# Redesigning a Binder Surface, One Change at a Time

The target is the Rap1a immunity protein domain-containing protein from Pseudomonadota. Every structure and every outcome below was computed, not measured, so each effect on binding is a prediction.

Target sequence: MRMLSFGPGLALALLTFGAACQAMSIRELRTLEANEKDGKLYANYYLVGVVEGLREAGDMAQRAGQKPPFCINGRRLEPAMARSLYQTELTRNADSYEADMPVQLVISAALRNSYRCAP

Starting binder sequence, the first current lead: DSDADVALIVAKFEEDGETKYFILVSIETKDGKRLQMDDVLKSIEEAKKYAEEVKKKAKEVLSEKDYKKFVKQLNKKLKKVEQ

Predicted structure:
């Protein structure tokens, strides 16, 4: 007659919290910029961190003898430069992006399209 | 109907209390011609000078049609950051 579903309710809550731990989305970055004190500063530093992570991954591939996906010729990217790359990609290829997509997807494409390697 | 894949950035930003400008151009044409240029400039005058070098190099790789479109976009972006 009566079934105590203690476990299913707890599992649903955990699944909901797990979904919130995904990488920052386009929408979430925009919300951070709009709604938080110093949100634009934090967003810009997040973007440069993503760029630096992708740069290190490319450097590792190159050390392993693989062609890197983009070539930044020793230029250090300041936070505002990373934002410019991000926003340019979103504008240029707007039809390819939805607001729930992760920010690193946009940055990865921005780097491939803006810092092409020599053949 | 473009023969080229073009990425163009012109941005103004502040660093250590100084205004700076970021210009990047990346062009790859269907017939294999390429241009890759980027720099950080310390003034709008230097940014405009660099933009003239970008136009000169872009003319060497782009068709006349694509070049005219490119120059229009570059000039528009320069005006926006000058304001």
């Amino acid at each position: 007659m009566r079934m105590l579903s203690f476990g299913p309710g707890l599992a649903l809550a955990l699944l909901t919290f797990g979904a919130a731990c995904q990488a920052m989305s386009i929408r979430e970055l925009r919300t951070l910029e709009a709604n938080e004190k110093d949100g634009k500063l934090y967003a810009n530093y997040y973007l440069v961190g993503v760029v630096e992570g992708l740069r290190e991954a490319g450097d590792m591939a190159q050390r392993a003898g693989q062609k890197p996906p983009f070539c930044i010729n020793g230029r250090r990217l300041e936070p505002a430069m990373a934002r410019s790359l991000y926003q340019t990609e979103l504008t240029r290829n707007a039809d390819s992006y939805e607001a729930d997509m992760p920010v690193q997807l946009v940055i990865s494409a921005a780097l491939r399209n803006s810092y092409r390697c020599a053949p | 109907d473009s023969d080229a894949d073009v990425a163009l950035i012109v941005a103004k930003f502040e660093e250590d209390g100084e205004t700076k400008y970021f210009i990047l151009v990346s062009i790859e044409t269907k017939d294999g011609k390429r241009l890759q240029m980027d720099d950080v400039l310390k003034s709008i005058e230097e940014a405009k000078k660099y933009a003239e070098e970008v136009k000169k190099k872009a003319k060497e790789v782009l068709s006349e049609k694509d070049y005219k479109k490119f120059v229009k976009q570059l000039n528009k972006k320069l005006k926006k950051v000058e304001q």

## 1. L8Y + L24M

Two binder leucines changed together. Leu8, in strand 1, made only slight contact with the target's Thr88. Leu24, in strand 2, lay against the target's Ser114 and Tyr115. The variant put tyrosine at 8 and methionine at 24.

The pair was computed to be unfavorable, and the current lead stayed in place. Tyr8 still made only slight contact with Thr88, and Met24 still rested on Ser114 and Tyr115. Binder Arg34 even gained a hydrogen bond to the backbone of target Arg116. The contacts therefore do not explain the lower rank, and the two changes cannot be separated.

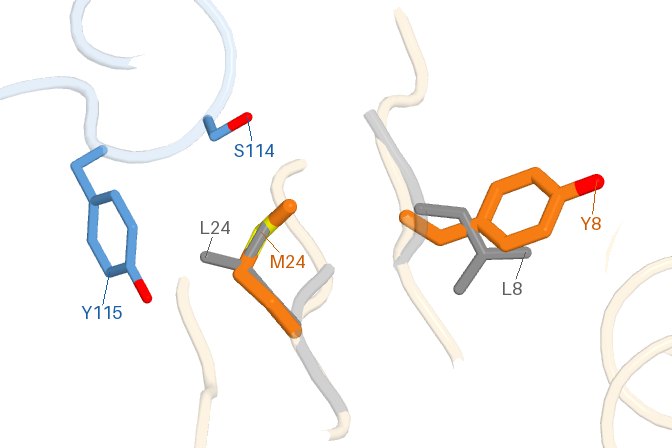
Close-up of L8Y and L24M with target residues Ser114 and Tyr115; the old side chains are gray, the new ones orange and the target's residues blue. Only one of the repeated predictions is pictured each time, with dashes for its possible hydrogen bonds; some don't hold up in repeat predictions, and the text doesn't count them.

## 2. S26E + R34Q

Ser26, in strand 2, lay against target Ser114 and hydrogen-bonded to target Arg116. Arg34, in strand 3, hydrogen-bonded to the backbone of target Cys117 and rested on Pro119. The variant made residue 26 a glutamate, adding a negative charge, and residue 34 a glutamine, removing a positive one.

By the score this variant was far inferior, and the current lead did not change. The model could not place it on the target with confidence, so there are no new contacts to read. A glutamate near Arg116 might have looked attractive on charge alone, but the result does not show which change did the harm.

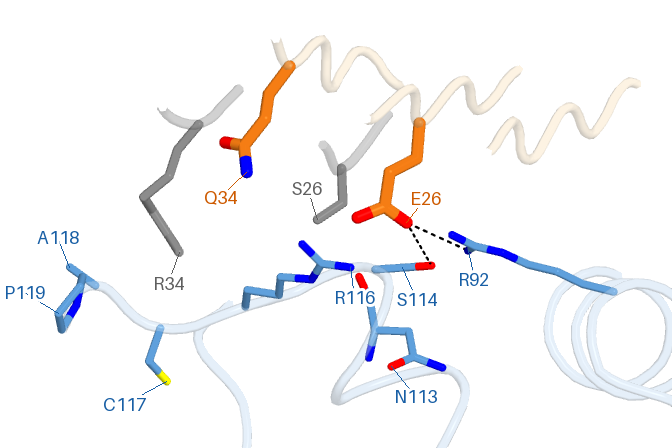
Close-up of S26E and R34Q with target residues Arg92, Asn113, Ser114, Arg116, Cys117, Ala118 and Pro119.

## 3. A7G + Q36A

Ala7, in strand 1, made slight contact with target Arg92, Asn113 and Ser114. Gln36, in strand 3, used its side chain to hydrogen-bond to the backbone of target Ser114 and Arg116. The variant trimmed both, to glycine at 7 and alanine at 36.

The modelled interface deteriorated badly, and the current lead was kept. No reliable placement came out of the model. Alanine cannot make the side-chain hydrogen bonds that glutamine made, which may have contributed, but the glycine came with it and the share of each is unknown.

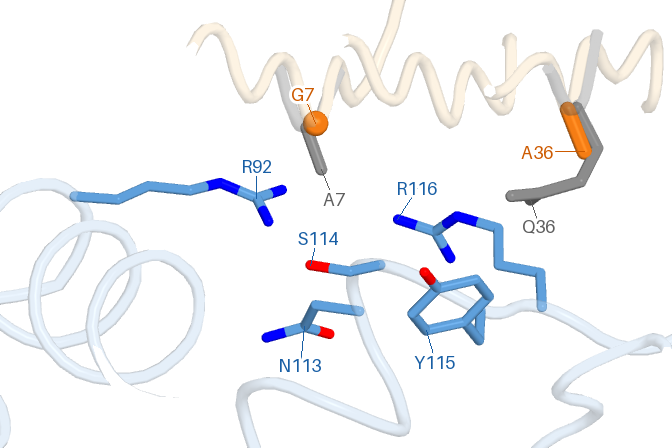
Close-up of A7G and Q36A, with the variant laid onto the earlier design's pose, beside target residues Arg92, Asn113, Ser114, Tyr115 and Arg116.

## 4. F22M

Phe22, in strand 2, lay against target Met81, a helix residue. This variant replaced the aromatic ring with methionine's flexible chain, which is also hydrophobic.

It underperformed heavily in silico, so Phe22 remained in the current lead. The model offered no trustworthy position for Met22. Since both residues are hydrophobic, a likely inference is that this position needs the aromatic ring and not just any greasy side chain.

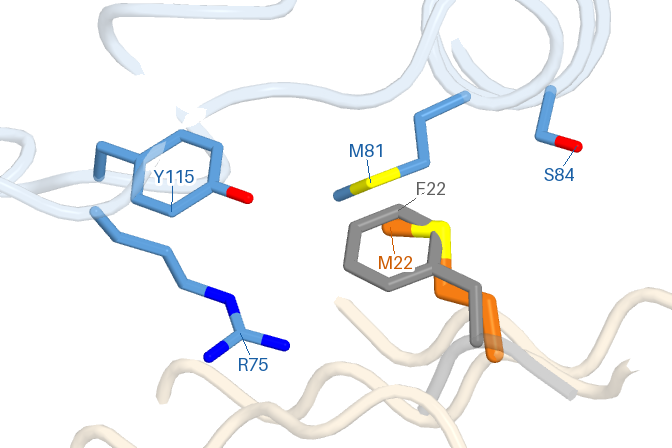
Close-up of F22M with target residues Arg75, Met81, Ser84 and Tyr115.

## 5. E28Y

Glu28, in strand 2, formed a salt bridge with target Arg116 and also lay against it. The variant exchanged this negative side chain for a tyrosine, which is large, aromatic and uncharged.

The variant ranked lower by computation, and Glu28 stayed. Tyr28 turned up against target Pro119, and its contact with Arg116 was gone. Arg34 moved its hydrogen bond from the backbone of Cys117 to that of Arg116 and picked up contact with Ala118. Elsewhere, binder Asp5 lost its salt bridge with Arg92, and Ile9 lost its contact with Ser84. The likeliest reading is that one new contact with Pro119 did not repay these combined losses.

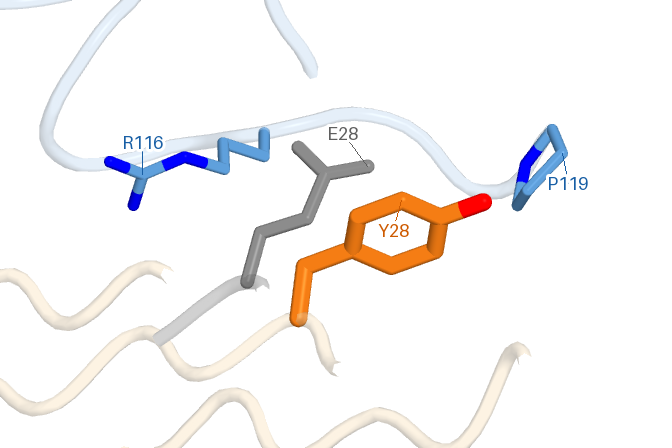
Close-up of E28Y with target residues Arg116 and Pro119.

## 6. A11S

Ala11, in strand 1, made slight contact with target Ser84. The change to serine added a single hydroxyl group, a small polar addition.

The modelled interface improved, and A11S was carried forward as the current lead. Ser11 formed a hydrogen bond to Ser84. That new bond is the probable source of the gain, since serine is barely larger than alanine and can do what alanine cannot.

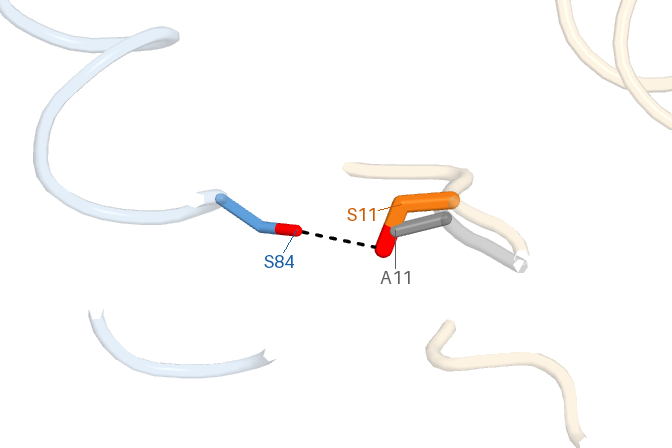
Close-up of A11S with target residue Ser84.

## 7. V40I

Val40, in strand 3, lay against target Met81. Isoleucine is also branched and hydrophobic, but one carbon larger.

The variant was inferior by the score, and the current lead kept Val40. Ile40 still touched Met81, but other binder residues lost ground: Phe13 its contact with Met81, Glu15 its contact with Glu78, and Gln36 its hydrogen bond to the backbone of Arg116. The extra bulk may have disturbed its surroundings while adding no new contact of its own.

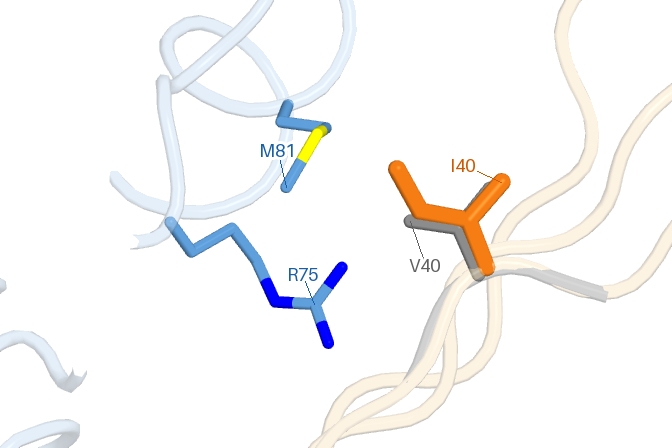
Close-up of V40I with target residues Arg75 and Met81.

## 8. F22W

Here Phe22, the strand 2 residue resting on target Met81, became tryptophan, a larger aromatic residue.

The variant outperformed the current lead in silico and took its place, so Trp22 was carried forward. Trp22 reached Leu77, Met81, Ser84, Leu85 and Tyr115, five target residues where Phe22 had touched one. There were costs: Ile9 lost its contact with Ser84, and the backbone of Asp38 lost a hydrogen bond to Arg75. The wider hydrophobic contact of the larger ring system probably outweighed them. Together with F22M, this suggests that position 22 rewards aromatic size.

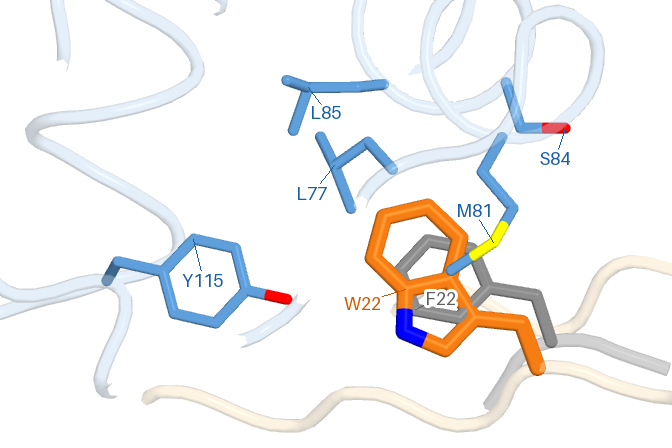
Close-up of F22W with target residues Leu77, Met81, Ser84, Leu85 and Tyr115.

## 9. D38I

Asp38, in strand 3, formed a salt bridge with target Arg75, hydrogen-bonded to target Tyr115 and lay against that tyrosine. The variant put isoleucine there, hydrophobic and uncharged.

It was computed to be strongly unfavorable, and Asp38 stayed in the current lead. The model could not settle on a placement. Isoleucine can form neither the salt bridge nor the side-chain hydrogen bond, and their loss is the natural suspect.

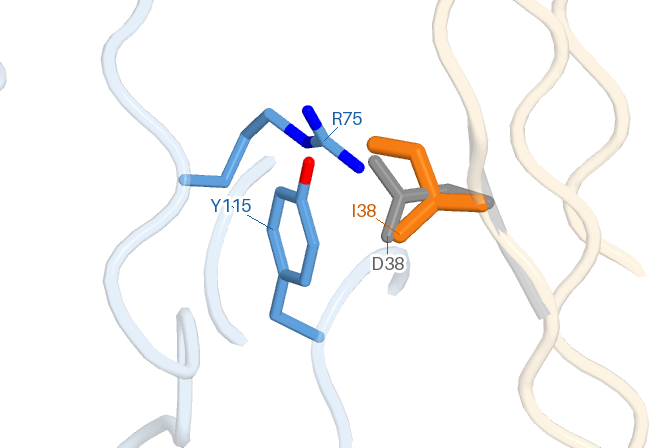
Close-up of D38I, with the variant laid onto the earlier design's pose, beside target residues Arg75 and Tyr115.

## 10. A7F + K56E

Ala7, in strand 1, made slight contact with target Arg92, Asn113 and Ser114. Lys56, in helix 1, had no steady contact with the target. The variant placed a phenylalanine at 7 and reversed the charge at 56 with glutamate.

This variant ranked higher by computation, and both changes were carried forward. Phe7 lay against seven target residues: Leu85, Thr88, Glu89, Arg92, Ala110, Asn113 and Ser114. Glu56, like the lysine before it, touched nothing steadily. Ile9 regained Ser84 and Val40 gained Arg75, while Phe13 lost Ala80, Trp22 lost Leu85, and the backbone of Ser26 lost a hydrogen bond to Arg116. Phe7's broad contact is the likelier source of the gain, though K56E was never tested alone.

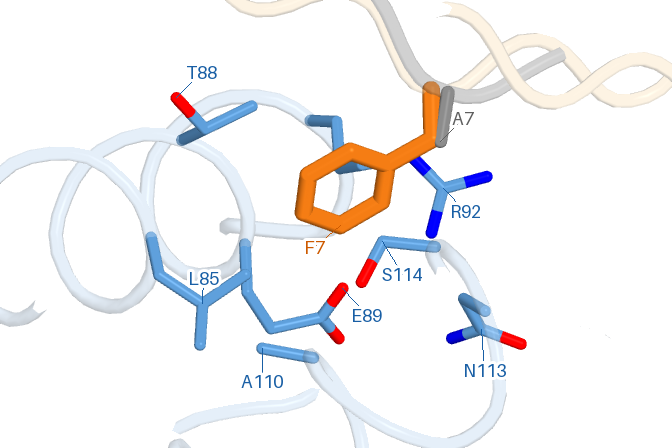
Close-up of A7F with target residues Leu85, Thr88, Glu89, Arg92, Ala110, Asn113 and Ser114.

## 11. D5E + S11Y

Asp5, in strand 1, formed salt bridges with target Arg92 and Arg116. Ser11, in the same strand, hydrogen-bonded to target Ser84. The variant lengthened the acid at 5 to glutamate and placed a bulky tyrosine at 11.

The modelled interface deteriorated sharply, leaving the current lead as it was. Glu5 kept its salt bridge with Arg92 but lost the one with Arg116. Tyr11 rested on Ala80 and Ser84 without the former hydrogen bond. Glu15 gained a salt bridge with target Arg76, while Ile9 lost Ser84 and Phe13 lost Glu78. These losses may account for part of the drop, but the blame cannot be divided between the two changes.

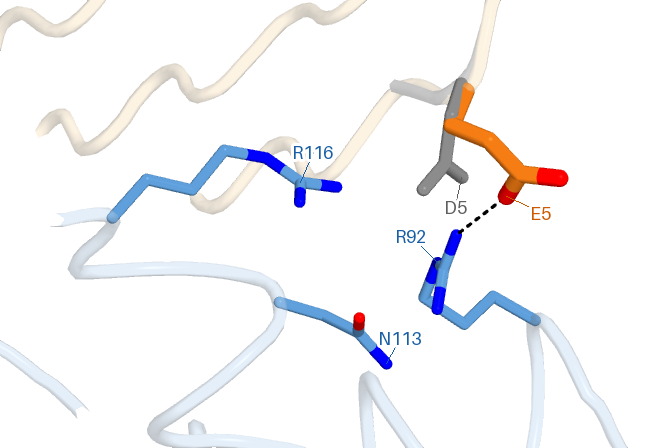
Close-up of D5E with target residues Arg92, Asn113 and Arg116.

## 12. S11A

Ser11, hydrogen-bonded to target Ser84, was changed back to the alanine of the starting design, now with Phe7 and Trp22 present.

By the score the variant was level with the current lead, which kept its serine. Ala11 made only slight contact with Ser84, and the hydrogen bond was gone. The same hydroxyl had come with an improvement in the earlier design, so its predicted value seems to depend on the rest of the interface.

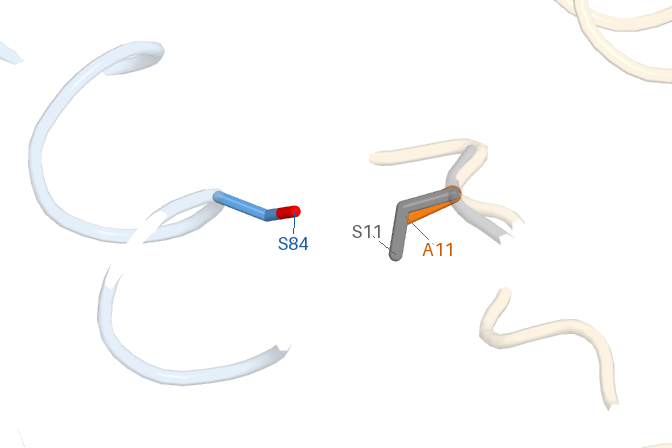
Close-up of S11A with target residue Ser84.

## 13. D38V

Asp38 still held its salt bridge with target Arg75 and its hydrogen bond to and contact with Tyr115. This variant used valine, which is hydrophobic and smaller than isoleucine.

It ranked far lower in the computation, and Asp38 was retained. Once more the model gave no dependable placement. A smaller hydrophobic residue did no better than isoleucine had, which points to the missing charge and polarity more than to size.

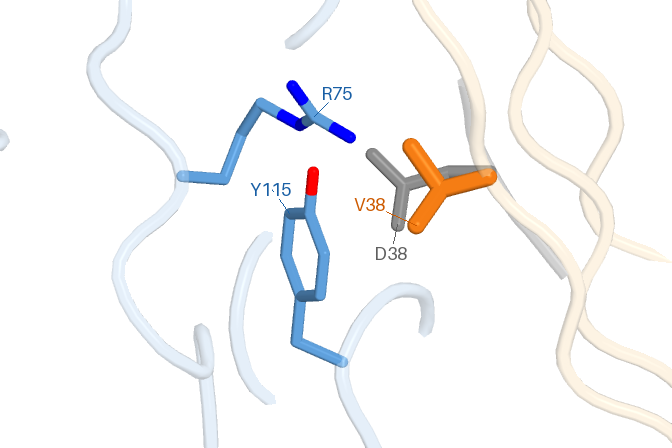
Close-up of D38V, with the variant laid onto the earlier design's pose, beside target residues Arg75 and Tyr115.

## 14. E15D + E28M

Glu15, in strand 1, lay against target Glu78 despite their like charges. Glu28, in strand 2, paired with and rested on target Arg116. The variant shortened the acid at 15 to aspartate and replaced the one at 28 with uncharged methionine.

The variant was computed to be about equal to the current lead, which was kept. Asp15 stayed close to Glu78, with the same unfavorable pairing of charges. Met28 lost the salt bridge but still lay against Arg116. That retained contact may have softened the loss of charge, though a small effect of one change could also be hiding behind the other.

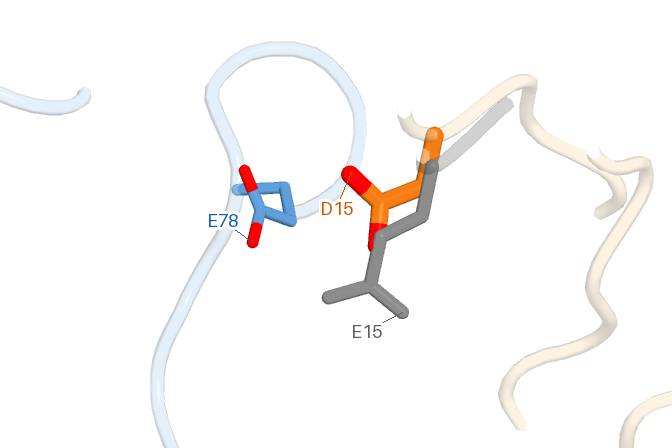
Close-up of E15D with target residue Glu78.

## 15. D38M

Asp38, with its salt bridge to target Arg75 and hydrogen bond to Tyr115, was replaced by methionine, a long, flexible and uncharged side chain.

The variant underperformed in silico by a wide margin, and the current lead held. No confident position emerged. Isoleucine, valine and methionine differ in shape and flexibility, but all lack aspartate's charge, and that shared lack is the simplest explanation for three similar results.

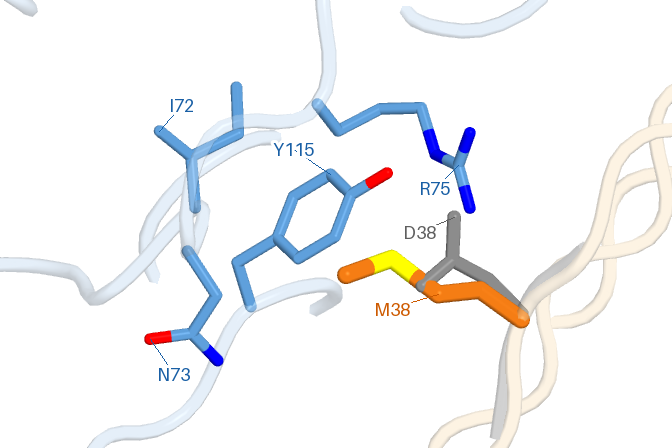
Close-up of D38M, with the variant laid onto the earlier design's pose, beside target residues Ile72, Asn73, Arg75 and Tyr115.

## 16. F13M + R34Y

Phe13, in strand 1, lay against target Glu78 and Met81. Arg34, in strand 3, hydrogen-bonded to the backbone of target Cys117. The variant put methionine at 13 and tyrosine at 34.

The pair was inferior by the score, and neither change was kept. Met13 touched Ala80 and Met81. Tyr34 spread over Arg116, Cys117, Ala118 and Pro119 but lost the hydrogen bond to Cys117. Trp22 gained Leu85 and Gln36 gained Tyr115, while Glu15 lost Glu78 and Val40 lost Arg75. More contacts at position 34 did not bring a better prediction, and the contacts do not settle why.

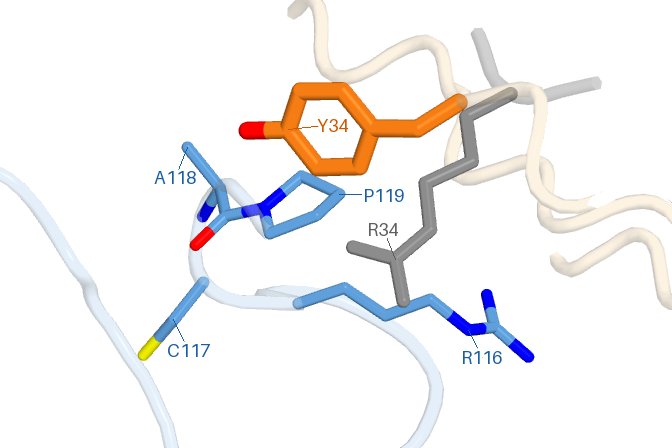
Close-up of R34Y with target residues Arg116, Cys117, Ala118 and Pro119.

## 17. E15R

Glu15 lay against target Glu78, a residue of the same charge. Arginine reversed the binder's charge, so on paper an attraction could replace a repulsion.

The variant was computed to be far less favorable, and Glu15 stayed. The model found no confident placement, so the hoped-for pairing with Glu78 cannot be confirmed. The known contacts do not explain this result, which warns against judging a position by a single nearby charge.

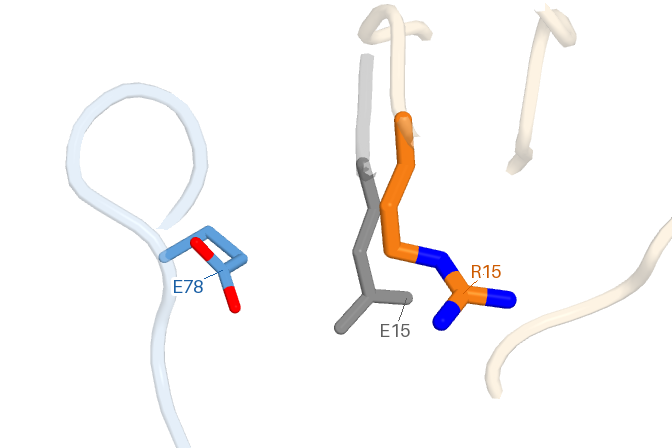
Close-up of E15R, with the variant laid onto the earlier design's pose, beside target residue Glu78.

## 18. I9T

Ile9, in strand 1, lay against target Ser84, Leu85 and Thr88. Threonine is also branched, but it is smaller and carries a hydroxyl.

The modelled interface neither improved nor deteriorated appreciably, and the current lead kept Ile9. Thr9 hydrogen-bonded to Ser84 and Thr88 and still touched Thr88, but lost its contact with Leu85. Glu15 lost Glu78, and Arg34 came near Arg116, which has the same charge. New polar contacts probably offset the lost hydrophobic ones.

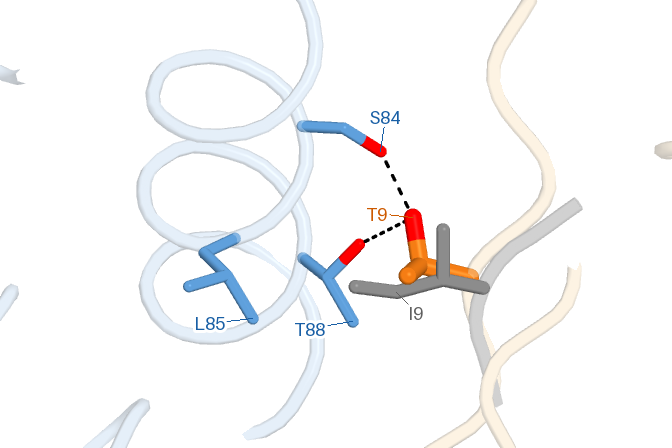
Close-up of I9T with target residues Ser84, Leu85 and Thr88.

## 19. F13W

Phe13, lying against target Glu78 and Met81, was enlarged to tryptophan.

The variant ranked about level with the current lead in the computation, and Phe13 was retained. Trp13 touched Ala80 and Met81 but no longer Glu78. Trp22 gained Leu85, and the backbone of Asp38 gained a hydrogen bond to Arg75, while Glu15 lost Glu78. The bigger ring seems to have traded contacts more than added them.

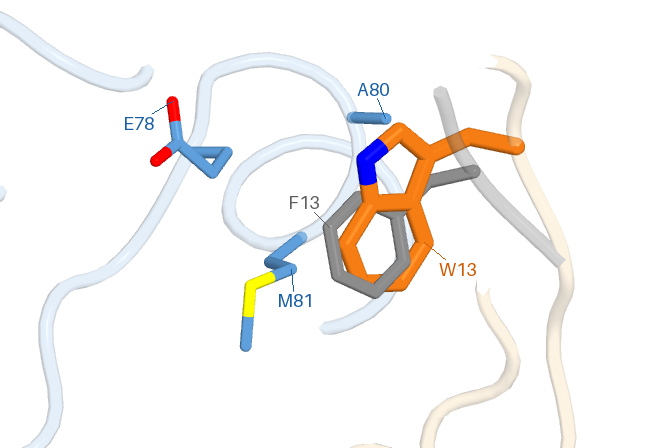
Close-up of F13W with target residues Glu78, Ala80 and Met81.

## The best design

The overall best was the variant from trial 10, which carries A11S, F22W, A7F and K56E. It is predicted to be far better than the starting design, with a confidently modelled interface.

Final binder sequence: DSDADVFLIVSKFEEDGETKYWILVSIETKDGKRLQMDDVLKSIEEAKKYAEEVKEKAKEVLSEKDYKKFVKQLNKKLKKVEQ

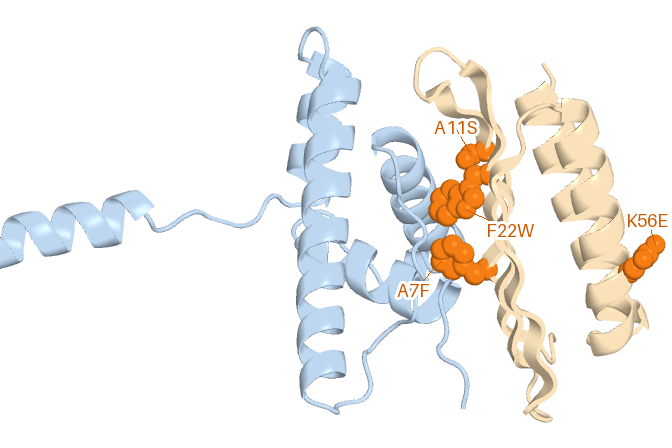
The whole final complex, with the target in pale blue, the binder in pale orange and the side chains that differ from the start as orange spheres.

## What this target wants from a binder

The predictions favor broad aromatic side chains at two places. Position 22 is the clearer case: tryptophan ranked above phenylalanine, and methionine fell far below it, beside target Met81 and its neighbors. At position 7, phenylalanine covers a patch from Leu85 to Ser114, though its gain arrived together with K56E.

They also favor an acid at position 38, facing target Arg75 and Tyr115. All three hydrophobic replacements were predicted to be much worse, so this is the position to leave alone. Asp5, which pairs with Arg92 and Arg116, and Gln36, which bonds to the target's backbone, look worth keeping, but each was tested only alongside another change.

Other positions are more tolerant or less certain. Position 9 accepts isoleucine or threonine, and position 13 accepts phenylalanine or tryptophan. Serine at 11 helped in one setting and made no clear difference in another. At 28, tyrosine was unfavorable, while methionine was tolerated in a paired test, so contact with Arg116 may matter more than charge. Position 40 prefers valine to isoleucine, and Arg34 did poorly when replaced, though always in combination.

The predictions advise against removing the charge at 38, reversing it at 15, or adding bulk without checking what neighboring residues lose. A longer list of contacts did not always mean a better predicted binder.